# Minibinder substitutions against thiopurine S-methyltransferase

Target, thiopurine S-methyltransferase from Pseudomonadota: MEAEFWHGKWAREEIAFHLAQANPLLTQYLESLQLATGARVFLPLCGKSLDIHWLRQGGYRLVGIDLSEIAIRALFDELQLQPVITQHAGLLQFSAAGIDMFVGDFFSLDAALLGTVDAVYDRAALVALPPAMRTAYSQHLQALSHQAAQLLITYEYEQTLADGPPFAVLASEVQQHYAQHYQLSHLTRVAVAGGIKGKAPATESVWLLQPHK

Starting minibinder, 92 residues: DDEFKNLSPSLISKFYQAYMFFVLFLEENPDGKNEEIIKELLRALKLLDKDEFKFFFRFFIYYYGIGGSSDEEENEKLYKRLEKLWKKAQAQ

Folding the sequences together gives this model.
Amino acid sequence: MEAEFWHGKWAREEIAFHLAQANPLLTQYLESLQLATGARVFLPLCGKSLDIHWLRQGGYRLVGIDLSEIAIRALFDELQLQPVITQHAGLLQFSAAGIDMFVGDFFSLDAALLGTVDAVYDRAALVALPPAMRTAYSQHLQALSHQAAQLLITYEYEQTLADGPPFAVLASEVQQHYAQHYQLSHLTRVAVAGGIKGKAPATESVWLLQPHK
Amino acid sequence: DDEFKNLSPSLISKFYQAYMFFVLFLEENPDGKNEEIIKELLRALKLLDKDEFKFFFRFFIYYYGIGGSSDEEENEKLYKRLEKLWKKAQAQ
Repeated sequence: MEAEFWHGKWAREEIAFHLAQANPLLTQYLESLQLATGARVFLPLCGKSLDIHWLRQGGYRLVGIDLSEIAIRALFDELQLQPVITQHAGLLQFSAAGIDMFVGDFFSLDAALLGTVDAVYDRAALVALPPAMRTAYSQHLQALSHQAAQLLITYEYEQTLADGPPFAVLASEVQQHYAQHYQLSHLTRVAVAGGIKGKAPATESVWLLQPHK
Repeated sequence: DDEFKNLSPSLISKFYQAYMFFVLFLEENPDGKNEEIIKELLRALKLLDKDEFKFFFRFFIYYYGIGGSSDEEENEKLYKRLEKLWKKAQAQ
């Protein structure tokens, strides 16, 4: 029973992400940020995404935050790294090989602790949050990163056809969150294979957010 | 929406933690690894007084449909399951 349950669970998780590799949208569009090698990229609400593996192989320094210590420990195990763990008020920090992962409440992280970042990669973060939280999230993210440029991935679908997360975040909402401080470029829109949860036809959008000069 | 316009940072923090661990709890389908996920959910639930718990989890399940369905009996079963966990968290 436990072995069959584990195989079923892994299959469902793989289908939900469709990942034998990093998100193709990341690998195709990261260059739009024009980052130097060794740039420090912030991944909010990052979990143990395979995007982290790809970014590390690209020579980037990484900083992320996730609420689950389980996920972050699994990440370092998968990377085959032994992190140094530092405790801060309300947060843990796992560090190894140019990777810093905070464990705890995103809203408890501040800019001083985060440090300077060259860009934000927002995938599976904004769209993970219910509508009532997205304004607070986007405002805190901008404050934390000193309005660093962002590569943002969103979903577009009829919300009544499937429950979140991931939630639909339409272009008008992206503008509502970010147009005051960013120039927005809609880089691409692609169909989501199989739709959201197999129920809602959906598209995935890639946004480049460049801070106003 | 209005109930979050002027919320303190601590209330937003409580809502975020409850929401995120609730989603993880549902997605991980509580089993052997789920005991660790349940412990994380209990920590978030422990932060909530009775009114906060009731408001947040009714809001998650019935307004946002998280873990919910069109079947009100299934939604109430889910809510009652979380209420038992909340009571367990308060006892710790």

The starting design docked mainly through helix 1. Its Tyr16 lay in a largely hydrophobic target patch that included Leu45, Leu67, Phe106, Phe107, Leu129 and Met133, while its Ser13 hydrogen-bonded to target Asp105. Helix 2 met the target around Ser68 and Ile70, and helix 3 around Pro130 and Ala132.

All structures and binding effects here are computed estimates that experiments would have to confirm. Each candidate was built on and compared with the baseline, the best design up to that point.

## S70L

S70L came out ahead in the prediction and became the baseline. Neither serine nor leucine at this binder loop position held a steady target contact. The pose shifted, however, bringing binder Phe59 against target Pro130 and Met133 and binder Tyr63 against Pro130, while Phe4, Phe15 and Tyr19 of the binder lost some packing. The benefit may therefore have been indirect.

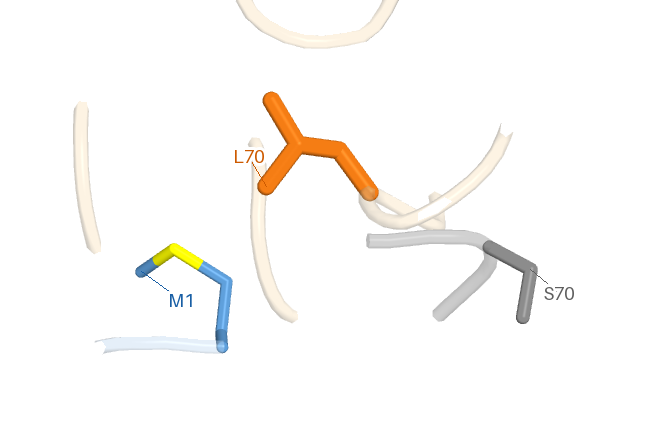
S70L near target Met1, with the old side chain gray, the new one orange and target residues blue. Only one of the repeated predictions is pictured each time, with dashes for its possible hydrogen bonds; the text goes by what most predictions agree on, which may be fewer bonds.

## V23I

V23I made no appreciable difference to the prediction and was not kept. In helix 1, valine had only grazed target Pro165, and the longer isoleucine packed against it. The extra contact was apparently too modest to matter.

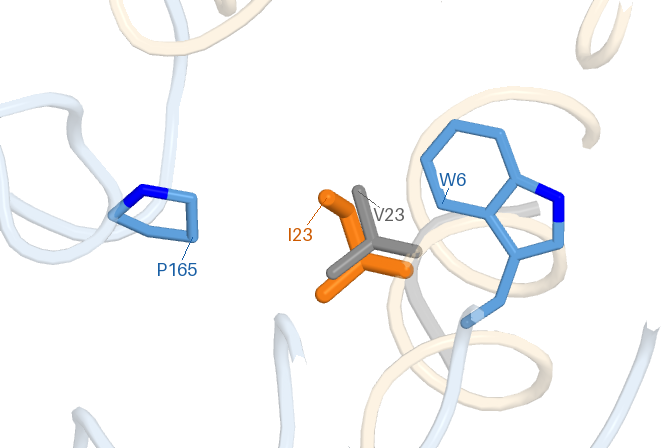
V23I with target Trp6 and Pro165.

## E28Y

The predicted effect of E28Y was neutral, so the baseline stayed. Tyrosine reached target Lys9 from a helix 1 position where glutamate had no steady partner. As the pose shifted, binder Gln17 gained a hydrogen bond to target Asp105 and binder Tyr64 left target Pro165, changes that may have offset each other.

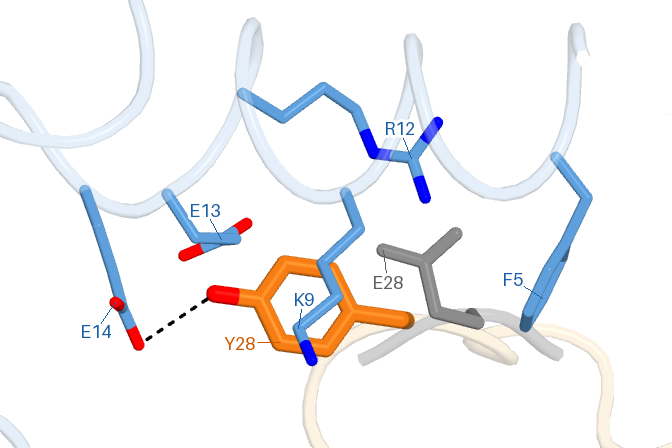
E28Y with target Phe5, Lys9, Arg12, Glu13 and Glu14.

## Y19W+L24I

For Y19W+L24I, both in helix 1, the predicted effect was positive, and the pair was carried forward. Tryptophan kept tyrosine's packing on target Pro130, added Phe167 and hydrogen-bonded to the Ala128 backbone. Ile24 gave up leucine's faint contact with target Ser68, which binder Glu40 now engaged. A broad ring with a hydrogen-bond donor plausibly suited this spot, but neither substitution was tested alone.

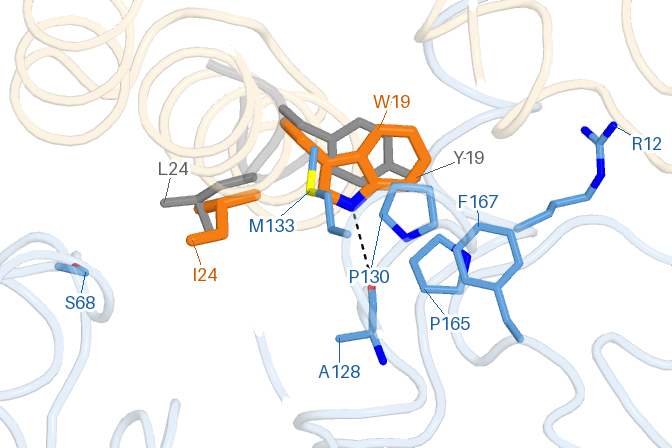
Y19W+L24I with target residues including Ser68, Ala128, Pro130 and Phe167.

## P9L

P9L finished level with the baseline in the prediction and was dropped. Leucine at the start of helix 1 packed on target Phe107, whereas proline had made no steady contact. Extending this hydrophobic patch seemed to offer little.

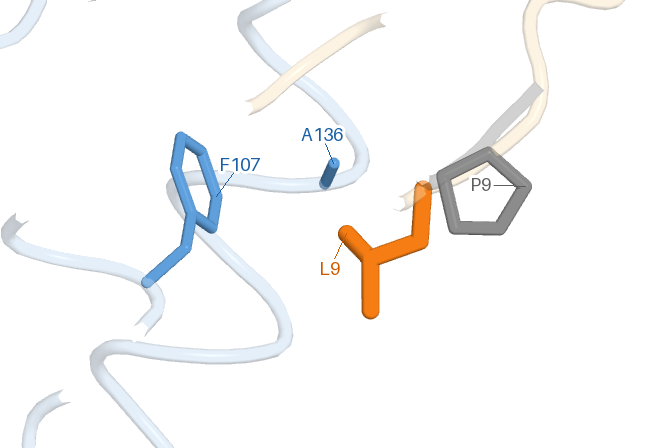
P9L with target Phe107 and Ala136.

## E36A

E36A left predicted binding essentially unchanged and was not adopted. Alanine in helix 2 still packed on target Ile70, suggesting that this contact did not need glutamate's length or charge.

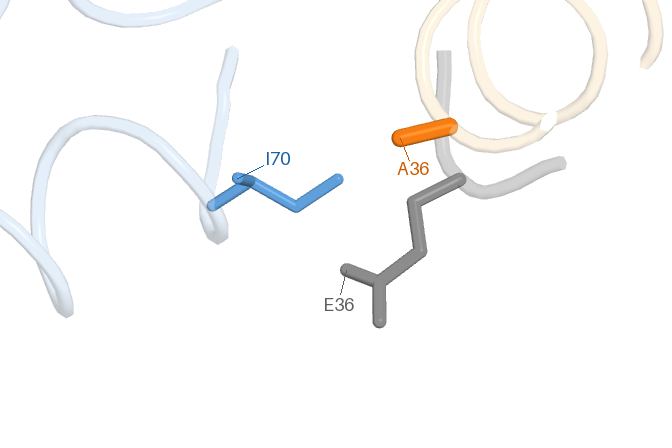
E36A with target Ile70.

## F21M+I66Q+E74D

F21M+I66Q+E74D came out ahead in the prediction, and all three entered the baseline. Met21 in helix 1 preserved phenylalanine's packing on target Leu67 and Ser68. In the loop, Gln66 stayed against target Gln159 but lost a backbone hydrogen bond to Asp163. Asp74 in helix 4 retained the salt bridge to target Lys9 and added packing on Phe5, as did binder Lys77. The shorter acid may have seated helix 4 more closely, although the gain could not be assigned to one substitution.

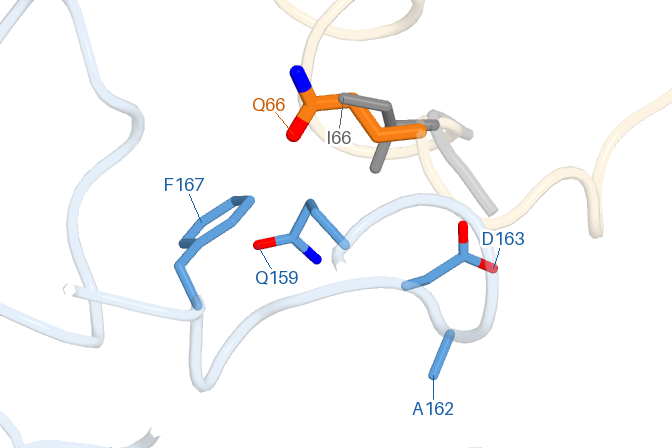
I66Q with target Gln159, Ala162, Asp163 and Phe167.

## E40L

With E40L the predicted effect was negligible, and glutamate was retained. In helix 2 it had hydrogen-bonded to target Ser68 and the backbone of Glu69 and Ile70. Leucine kept only the packing on Ser68 and Ile70. Those hydrogen bonds may have been worth little, since bonds at an exposed edge compete with water.

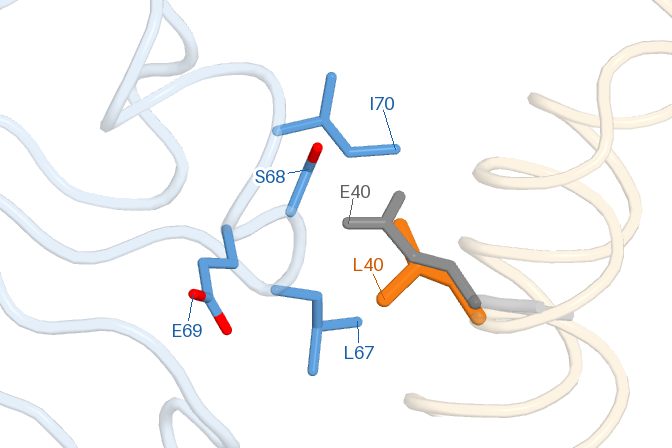
E40L with target Leu67, Ser68, Glu69 and Ile70.

## L70T

L70T came out neither ahead nor behind in the prediction, so leucine stayed. By this stage binder Leu70 packed on target Trp10, and threonine did too. Binder Phe22, Phe25 and Leu26 picked up target Trp6 as Lys77 lost it. The loop evidently did not require a large hydrophobic side chain here.

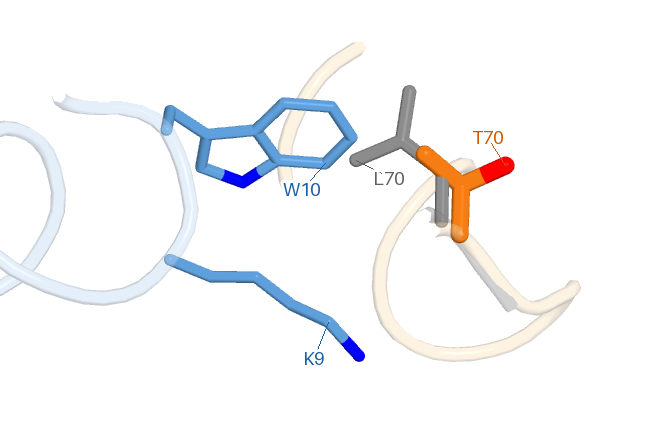
L70T with target Lys9 and Trp10.

## S13D

The prediction was about the same for S13D, which was set aside. Serine's hydrogen bond from helix 1 to target Asp105 gave way to two negative charges close together. That would normally be unfavorable, and the contacts did not explain why it was tolerated.

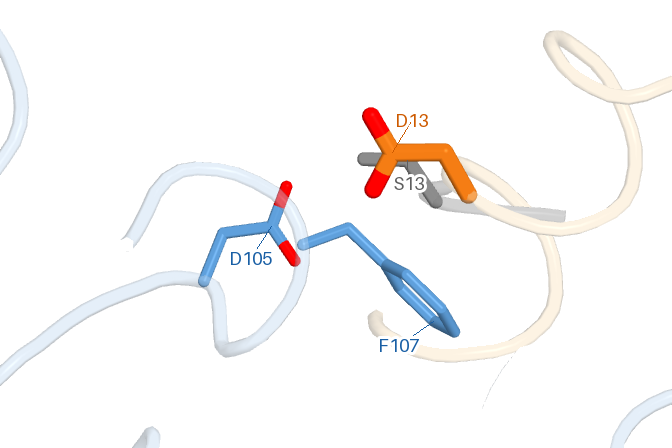
S13D with target Asp105 and Phe107.

## I12V+F15L

I12V+F15L had no clear predicted effect, and the baseline stood. Both shortened helix 1 side chains. Val12 held target Phe107 but lost Ala136, and Leu15 only brushed target Met133, as phenylalanine had. Binder Trp19 gained packing on Met133, perhaps making up for the lost bulk.

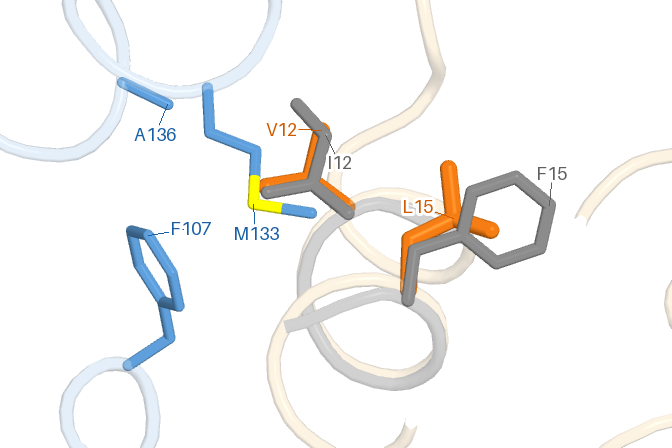
I12V+F15L with target Phe107, Met133 and Ala136.

## Q17Y+E27G+K77F

Q17Y+E27G+K77F came out far behind in the prediction and was discarded. In helix 1, Tyr17 stayed on target Leu67 but lost glutamine's packing and hydrogen bond with Asp105. Gly27 traded glancing contacts with target Trp10 and Pro165 for one with Ile15. In helix 4, Phe77 packed on target Glu2 and Phe5 instead of Phe5 and Trp6, and binder Arg81 also left Trp6. The lost contacts or glycine's tendency to weaken helices could have contributed, but the substitutions were not separated.

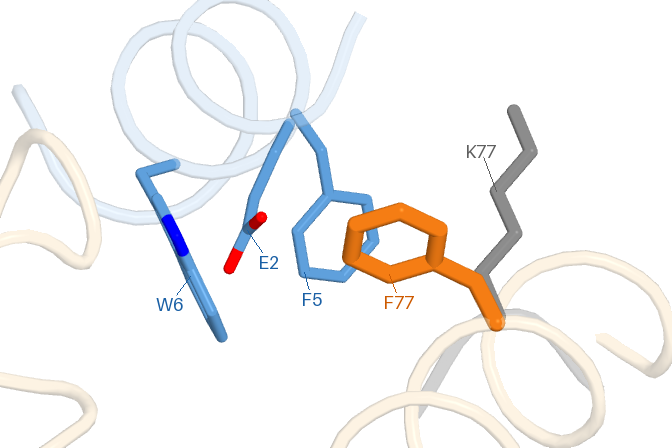
K77F with target Glu2, Phe5 and Trp6.

## P30E+F59W+K84L

P30E+F59W+K84L roughly tied with the baseline in the prediction and went no further. Glu30, in a loop, loosened proline's packing on target Trp6 and His7. Trp59 in helix 3 covered the same target residues as phenylalanine, namely Pro130, Ala132 and Met133, so the larger ring found no new partner. Position 84 in helix 4 had no steady contact either way.

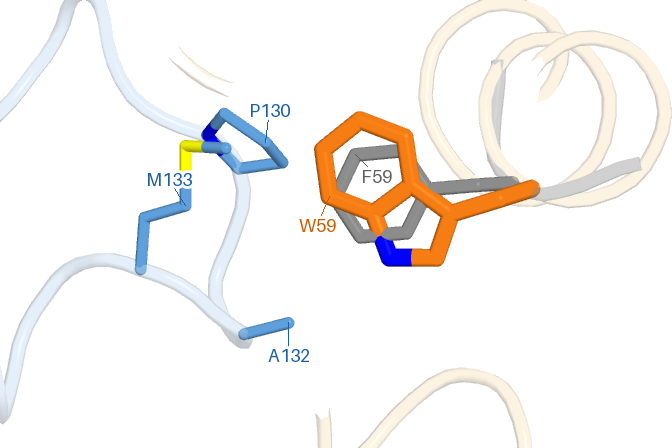
F59W with target Pro130, Ala132 and Met133.

## D74L

The predicted effect of D74L was strongly negative, and aspartate was kept. The candidate could not be placed on the target with confidence, so its contacts were unknown. Aspartate had packed on target Phe5 and formed a salt bridge with Lys9, which leucine cannot do. Since glutamate had also made that bridge, the negative charge probably helped anchor helix 4.

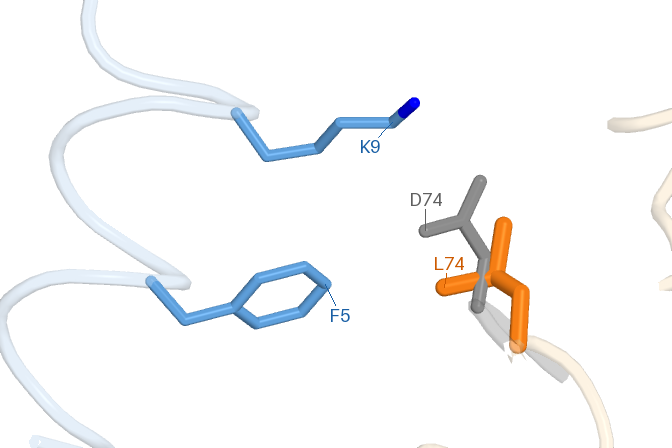
D74L laid onto the baseline pose, with target Phe5 and Lys9.

## E40M

E40M was neutral in the prediction and was not taken up. Like leucine, methionine packed on target Ser68 and Ile70 without glutamate's hydrogen bonds, again suggesting that those bonds were dispensable.

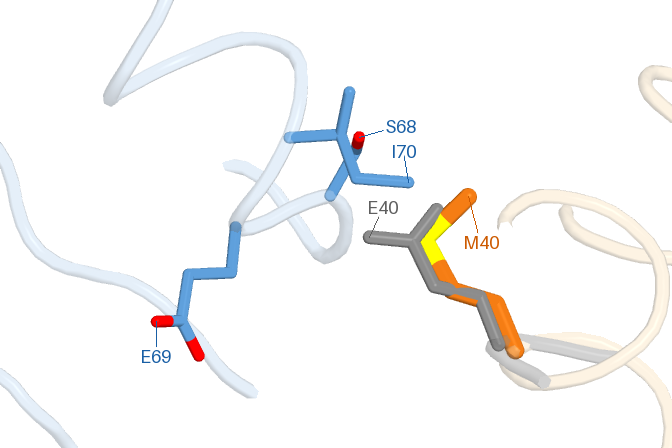
E40M with target Ser68, Glu69 and Ile70.

## E40D

Predicted binding also held steady with E40D, leaving the baseline unchanged. The shorter acid lost the hydrogen bonds and the packing on target Ile70, and only skimmed Ser68. Together with the leucine and methionine results, this suggested that little depended on binder position 40.

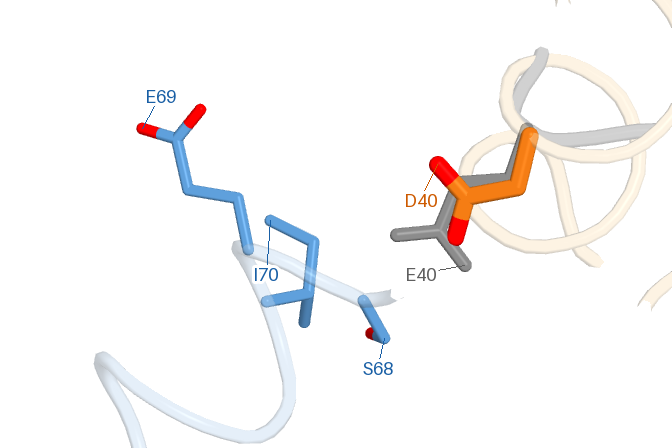
E40D with target Ser68, Glu69 and Ile70.

## Final design

The best design carried Y19W+F21M+L24I+I66Q+S70L+E74D. It came out far ahead of the start in the prediction, with a confidently modelled interface.

Final sequence: DDEFKNLSPSLISKFYQAWMMFVIFLEENPDGKNEEIIKELLRALKLLDKDEFKFFFRFFIYYYGQGGSLDEEDNEKLYKRLEKLWKKAQAQ

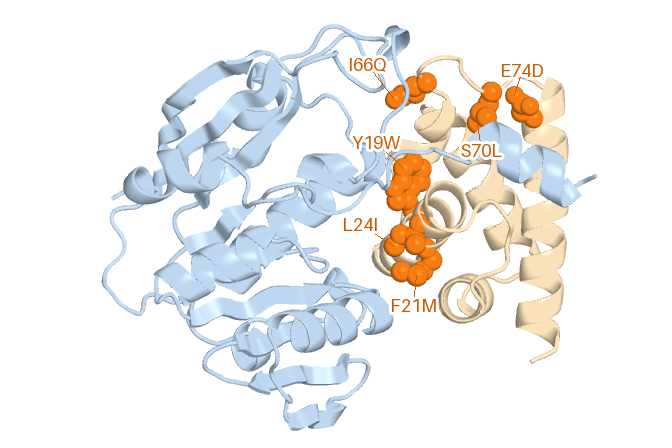
The final complex, with the target pale blue, the binder pale orange and side chains that differ from the start as orange spheres.

## What the predictions favored

The predictions favored a binder that covered both the target's hydrophobic patch and its N-terminal helix. On the patch, aromatic side chains carried much of the modelled interface: binder Tyr16 among target Leu67, Phe106, Phe107 and Leu129, Trp19 on Pro130 and Phe167 with a hydrogen bond to Ala128, and Phe59 and Tyr63 around Pro130 and Ala132. Tyr16 and Tyr63 were never varied, so their importance was inferred from contacts alone.

At the target's N-terminal helix, the clearest preference was for an acid at binder position 74, paired with target Lys9. Binder Tyr64, Leu70, Lys77, Leu78 and Arg81 supplied packing across target Phe5, Trp6 and Trp10, while binder loop residues 67 to 69 hydrogen-bonded to target Asp163.

Binder positions 13, 36, 40 and 70 tolerated changes in size or polarity, and extra hydrophobic contact at 9, 23 or 28 brought no predicted gain. The changes to avoid, according to the predictions, were replacing the acid at 74 with leucine and combining Q17Y+E27G+K77F.